# Fitting a nanobody to a DUF2187 protein

An exposed protein surface poses an awkward chemical problem: greasy side chains lie among charges and backbone groups that water already satisfies. A binder has to cover the former without stranding the latter. Here that surface belongs to a DUF2187 domain-containing protein from Bacillota.

Target sequence: MAKKARKAKIGDHILFLRKDQTFLGIVEIVRDNSVIVEISKEAAKELGYETNKTVVKHFNYVVIKDIATA

Starting nanobody: QVQLVESGGGLVQAGGSLRLSCAASGSISSINIMGWYRQAPGKQRELVAAILNSGRTAYGDFVKGRFTISRGNAKNTVYLQMNSLSVEDTAVYYCAASDLSRGQYYTTYWGQGTQVTVSS

In silico complex, binder last:
Amino acid sequence: MAKKARKAKIGDHILFLRKDQTFLGIVEIVRDNSVIVEISKEAAKELGYETNKTVVKHFNYVVIKDIATA
Amino acid sequence: QVQLVESGGGLVQAGGSLRLSCAASGSISSINIMGWYRQAPGKQRELVAAILNSGRTAYGDFVKGRFTISRGNAKNTVYLQMNSLSVEDTAVYYCAASDLSRGQYYTTYWGQGTQVTVSS
């Protein structure tokens, strides 16, 4: 049920799968069906992207807000 | 390096249950998320369930309460209890473990996969 799916908030850290690897993204924009996230330059290079941003659908990530972070 | 050993896959009738296990070893002190992914023929690999060091869990929408991820007493073992299986759950299930290193490339370690086949 899509309405009960947890959506990330701007500034959240999320995990998502791309090309058989799990990546960390930081949410910059929240859309109805997806988020736009910033990824590291190393992740962008690994994925072959020219920019450090990508789109992740809400059902394809996990929010990691409660992990102890720096 | 991190090694992942999966077990518990196999053949099961629709409506049946299976329990998958995954044990991690090696340099695991930085692992902060473990989970299960699956890949069926002709489909992309998709998240089934994840569990964080905090104990928080998340599930793919298709799980619909049928699966439960849990962690053993040590942080290096996770289980996936799969109930009410249907033919749509047939796939290779992969254990995954991820570390998050400050200022570093994020790295995911994969198991070799275990086949789950649900017969009608």

All structures and outcomes here are computed predictions, untested by experiment. Each round is compared with the parent, the best design so far. Numbering runs sequentially along each chain, not by an antibody scheme, and residues are the nanobody's unless assigned to the target.

## Round 1: Q104G and T108N

Problem: Do Q104G and T108N, both in the CDR3 loop, enhance binding?

Solution: Yes, predicted binding improves greatly, and this becomes the parent. The starting design has no reliable placement. Now the G104 backbone hydrogen-bonds to target S40, while N108 rests against target Q21 and bonds to the target's T22 and D20 backbone. Glycine's flexibility and asparagine's amide may both help.

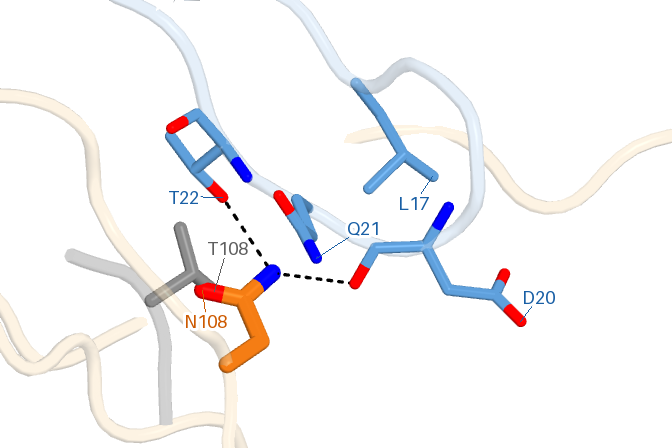
T108N, with the old side chain gray, the new one orange, and target L17, D20, Q21 and T22 blue. Each close-up shows one of several predicted models, with close polar atoms joined by dashes; the text counts only contacts that most of the models share.

## Round 2: R56S and N108T

Problem: Are R56S and N108T favourable or unfavourable for binding?

Solution: Unfavourable, in the prediction. In CDR2, R56 lies against target I64 and I67 and bonds to the target's K65 backbone; serine only grazes that stretch. T108 still bonds to target T22 but loses target D20. Both replacements may lack reach.

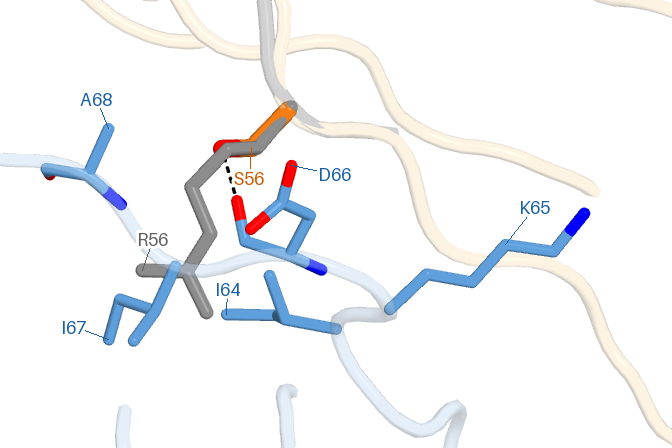
R56S beside target I64, K65, D66 and I67.

## Round 3: Y59D and Y105N

Problem: Do Y59D and Y105N weaken binding?

Solution: Yes, modelled binding falls. Position 59, previously peripheral, gains a salt bridge to target K65. But the Y105 ring nestles against target F23 and the target's helix at E42, A43 and E46, a surface that small, polar asparagine probably cannot cover.

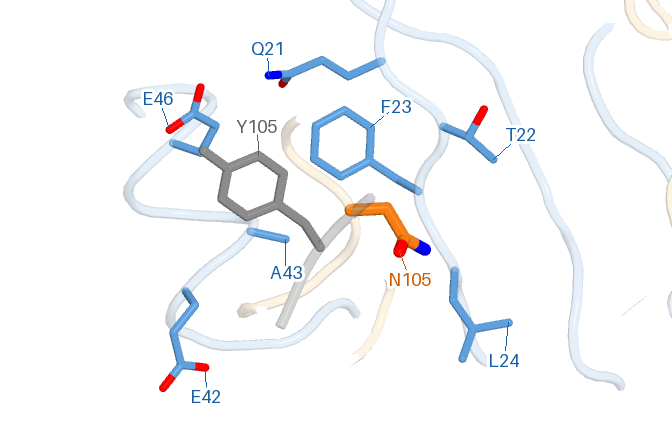
Y105N near target F23, E42, A43 and E46.

## Round 4: Y59G and Y106E

Problem: Which binds more strongly, the Y59G, Y106E variant or the parent?

Solution: The parent, by a wide predicted margin. Y59 hardly contacts the target, but Y106 lies on target T22 and pairs backbones with it. The variant cannot be placed reliably, so lost ring packing or a looser CDR2 are only guesses.

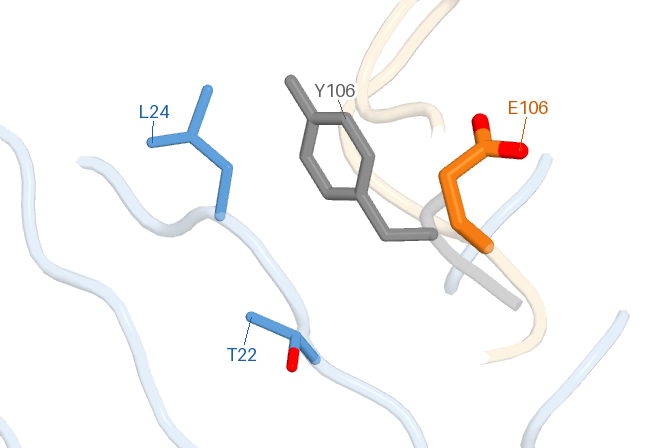
Y106E with target T22 and L24.

## Round 5: R56N and Y106R

Problem: Would you keep R56N with Y106R, or drop it?

Solution: Drop it; computed binding suffers. N56 preserves the bond to target K65. R106 still touches target T22 but loses the backbone pairing, and CDR1's I33 leaves target L15. New backbone bonds to target S40 and L24 apparently cannot compensate.

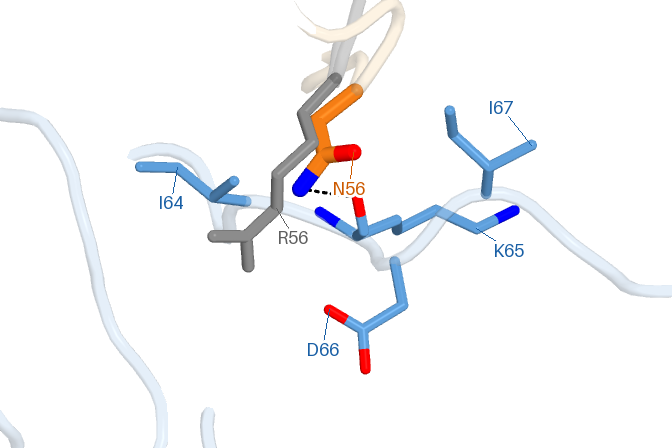
R56N beside target I64, K65 and I67.

## Round 6: R56N and G103R

Problem: Should R56N with G103R be avoided?

Solution: Not necessarily; the prediction is neutral, and the parent stays. N56 retains contact with target I64 and the bond to target K65, while R103, like glycine, only skims target E42. Arginine thus seems replaceable at 56 in this combination.

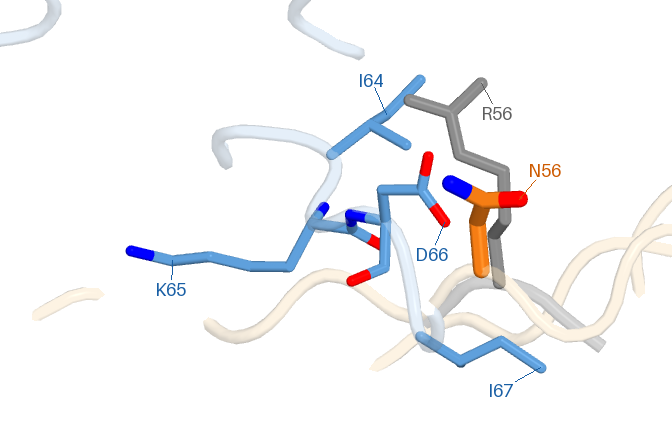
R56N against the target stretch from I64 to I67.

## Round 7: G55Y and Y105N

Problem: Is binding enhanced by G55Y and Y105N?

Solution: No, it is predicted to diminish. Y55 adds a backbone bond to target I67 and packing against target T69. However, N105 has no lasting contact, and R56 releases target K65 and I67. Y106 swaps target T22 for the helix, apparently a poor substitute for Y105.

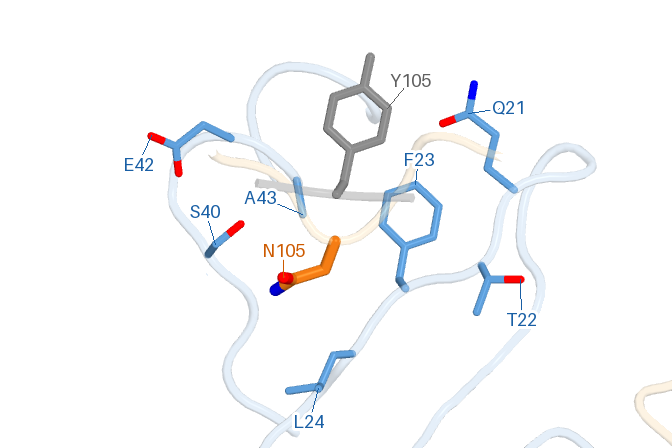
Y105N among target T22, F23, E42 and A43.

## Round 8: G55H and R56D

Problem: Is G55H with R56D favourable or unfavourable?

Solution: Unfavourable for modelled binding. H55 finds no steady partner. D56 keeps the bond to target K65 but loses arginine's packing, plausibly because it is short and charged. Nearby, T57 loses its backbone pairing with target K65, and A58 leaves target I64.

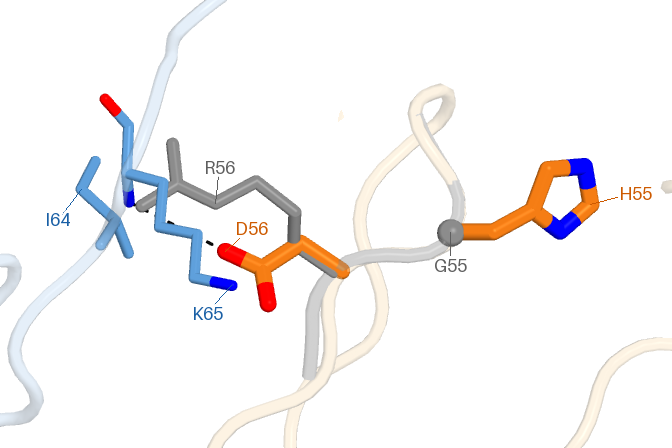
R56D and G55H near target I64 and K65, with the old binder overlaid on the new pose.

## Round 9: R56S and Y106F

Problem: Do R56S and Y106F weaken binding?

Solution: Yes, according to the prediction. F106 preserves tyrosine's contacts with target T22, and S56 holds target K65 and I67 while losing target I64. That loss or the missing tyrosine hydroxyl may matter, but such similar contacts explain little.

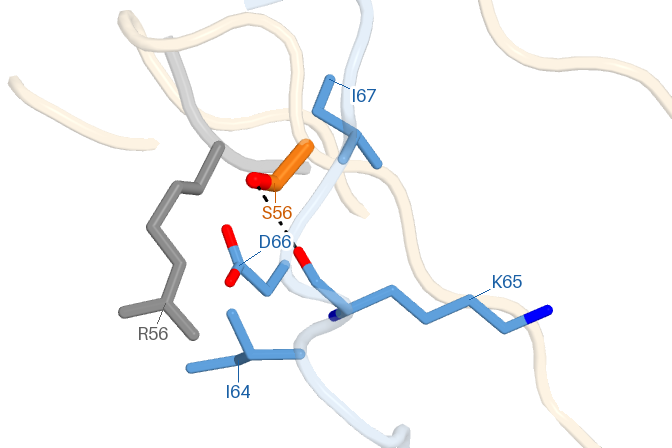
R56S alongside target I64, K65 and I67.

## Round 10: Y105I and N108T

Problem: Which binds more strongly, the parent or the Y105I, N108T variant?

Solution: The parent is predicted to be far stronger. The changes remove the ring lying against target F23 and the amide beside target D20, and no dependable pose emerges. Disturbing both CDR3 footholds together may be too much.

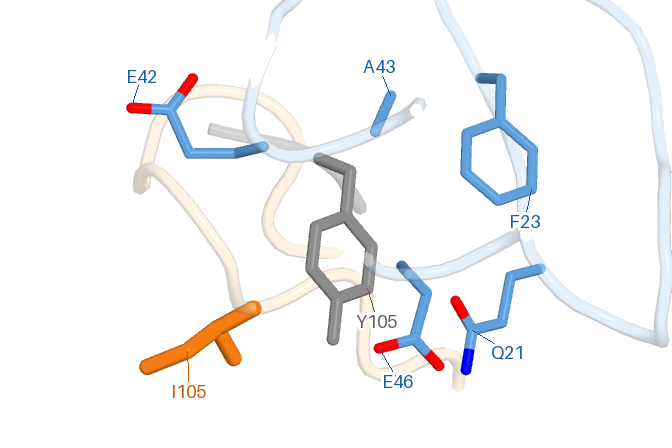
Y105I overlaid on the parent's pose, near target F23, E42, A43 and E46.

## Round 11: S98N and G103S

Problem: Would you keep or drop S98N with G103S?

Solution: Drop it; expected binding declines. Position 98 stays marginal, while S103 gains a backbone bond to target S40 and contact with target E42. Further along, N108 loses target D20 and Q21, and framework W110 also leaves target D20, which probably outweighs those gains.

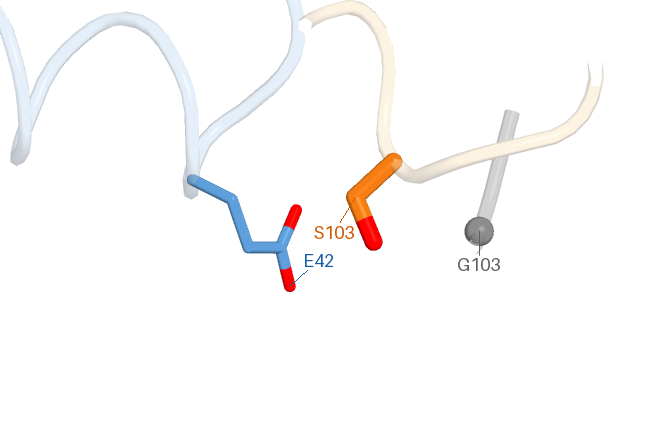
G103S beside target E42, with the old binder overlaid on the new pose.

## Round 12: T57W and A58Q

Problem: Should T57W with A58Q be avoided?

Solution: Yes, predicted binding drops sharply. In the parent's CDR2, T57 pairs backbones with target K65, and A58 tucks against target V62 and I64. The variant has no trustworthy placement, perhaps because bulkier side chains prevent this close approach.

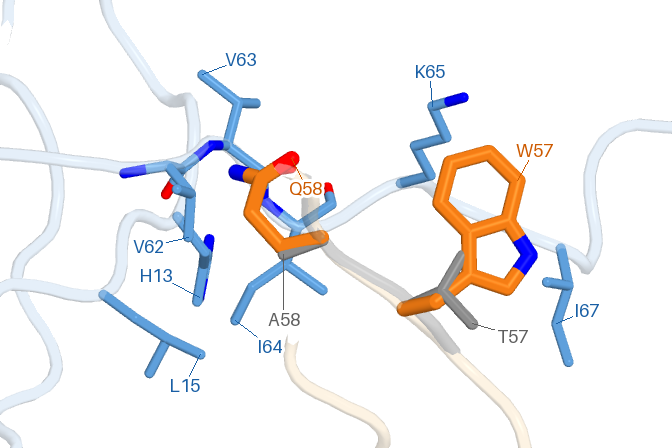
A58Q and T57W overlaid on the parent's pose, near target V62, I64 and K65.

## Round 13: I33L and A58G

Problem: Do I33L and A58G enhance binding?

Solution: Yes, computed binding improves, giving a new parent. L33 keeps isoleucine's hydrophobic contact with target L15, while G58 only brushes the strand that alanine pressed against. The pose shifts: G103 gains a backbone bond to target S40, R56 leaves target I64 and I67, and T57 releases target K65. Removing a methyl may let the nanobody settle differently, though neither change is tested alone.

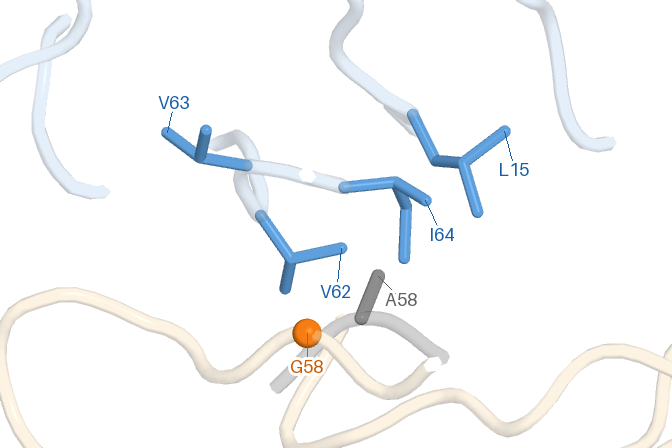
A58G facing target L15, V62, V63 and I64.

## Round 14: R56Y and G104Q

Problem: Are R56Y and G104Q favourable or unfavourable?

Solution: Strongly unfavourable, as modelled. R56 now forms a salt bridge with target D66, which neutral tyrosine cannot replace. Q104 engages target S40 and E42 more closely than glycine does, but G103 loses its bond to target S40. Lost charge pairing and a stiffer loop could both contribute.

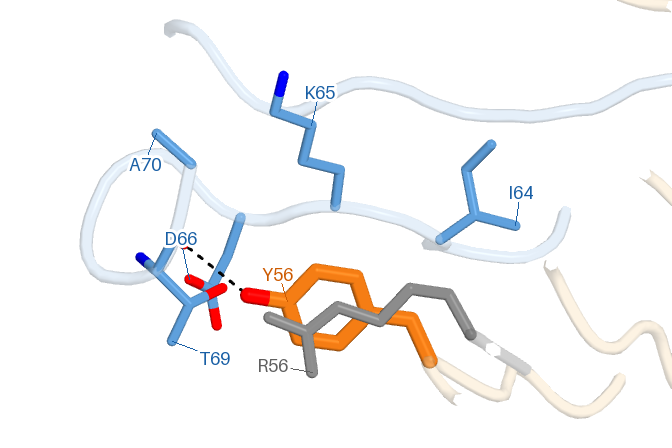
R56Y near target I64, D66 and T69.

## Round 15: Y105I and T107Y

Problem: Do Y105I and T107Y weaken binding?

Solution: No, they strengthen predicted binding and are carried forward. I105 covers target F23 and the helix. Y107, replacing a threonine with no lasting contact, takes over Y105's packing against target Q21 and hydrogen bond to target E46. This division of labour may explain the contrast with round 10, although that variant also lacks N108 and has a different parent.

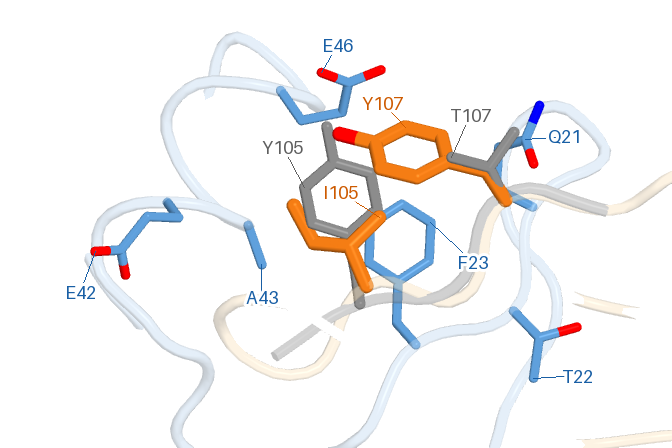
Y105I and T107Y against target Q21, F23, E42, A43 and E46.

## Round 16: Y59I and Y106Q

Problem: Which binds more strongly, the Y59I, Y106Q variant or the new parent?

Solution: The parent, by a large computed margin. Position 59 remains peripheral. Y106 covers target L15 and T22 and pairs backbones with the latter, whereas glutamine merely grazes target Q21. G104 also loses its backbone bond to target L24, suggesting that the ring helps seat the loop. Regained CDR2 contacts apparently fall short.

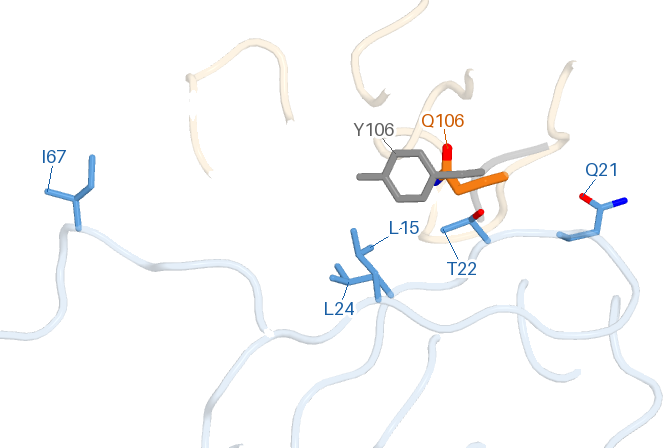
Y106Q among target L15, Q21, T22 and L24.

## Round 17: R56S and N108D

Problem: Would you keep R56S with N108D?

Solution: Drop it; modelled binding suffers badly. S56 trades the salt bridge with target D66 for a bond to the target's K65 backbone. D108 holds target T22 but loses target D20 and Q21, and the pose shifts. Its negative charge may be unwelcome near the target's own aspartate.

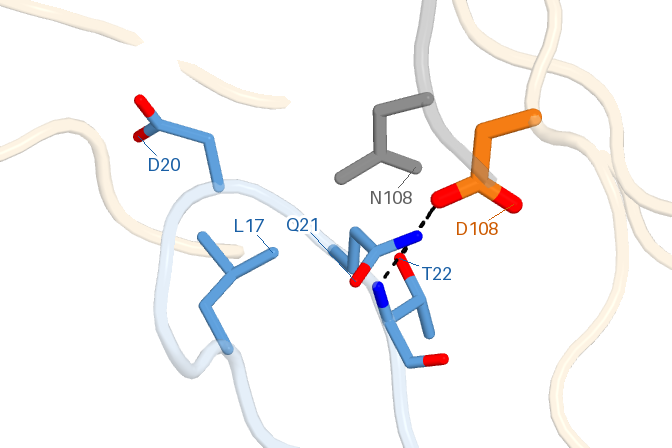
N108D beside target D20, Q21 and T22.

## Round 18: T57V and G58K

Problem: Should T57V with G58K be avoided?

Solution: Yes, expected binding falls steeply. T57 and G58 only skim the target strand around V63 and I64, yet the variant finds no convincing pose. As in round 12, a long side chain at 58 may not fit, though position 57 changes both times.

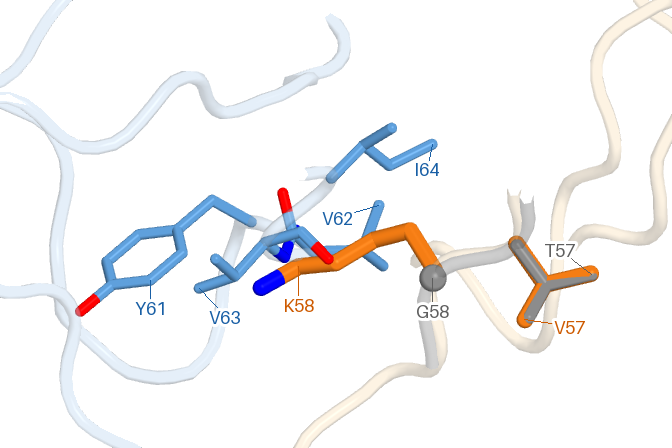
G58K and T57V overlaid on the parent's pose, beside target Y61 to I64.

## Round 19: Y59R and S101G

Problem: Is binding enhanced by Y59R and S101G?

Solution: No, predicted binding is essentially unaltered, so the parent stays. Both positions remain at the fringe. Elsewhere, F62 gains contact with target F59, possibly offset by K64 approaching the like-charged target R6 and Y107 losing its bond to target E46.

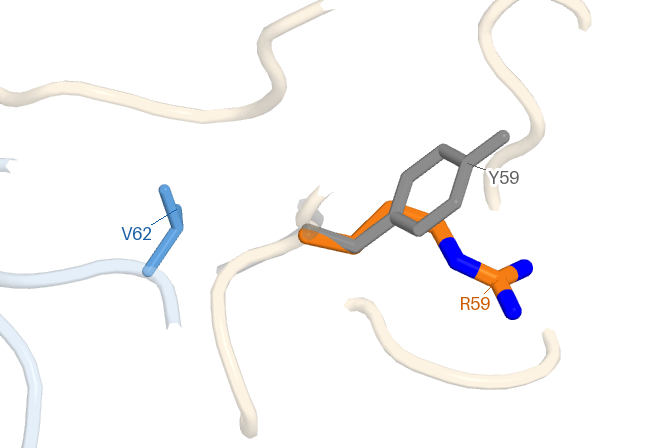
Y59R next to target V62.

## The final design

The best design comes from round 15 and carries I33L, A58G, Q104G, Y105I, T107Y and T108N. It is predicted to bind far better than the start, with a confidently modelled interface.

Final sequence: QVQLVESGGGLVQAGGSLRLSCAASGSISSINLMGWYRQAPGKQRELVAAILNSGRTGYGDFVKGRFTISRGNAKNTVYLQMNSLSVEDTAVYYCAASDLSRGGIYYNYWGQGTQVTVSS

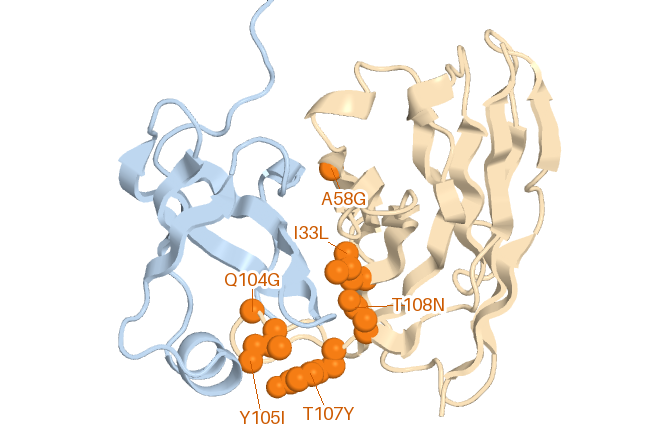
The final complex, with the target pale blue, the nanobody pale orange, and side chains that differ from the start as orange spheres.

## What this target wants

The predictions favour a CDR3 running along the target's Q21 to L24 strand. That means glycines at 103 and 104 for backbone bonding, tyrosine at 106 over target L15 and T22, and neutral asparagine at 108 beside target D20. Target F23 and the helix suit a hydrophobic side chain at 105, with isoleucine faring best when Y107 reaches target E46.

Elsewhere, L33, Y37, L47, L52 and W110 cover the target's greasy L15, L17, V62, I64 and I67. CDR2 does best with a tiny residue at 58 and, in the final pose, arginine at 56 opposite target D66.

The predictions argue against bulk across 57 and 58, asparagine at 105, polar or charged replacements for the ring at 106, and threonine or aspartate at 108. Because the changes come in pairs, each single-position preference remains an inference.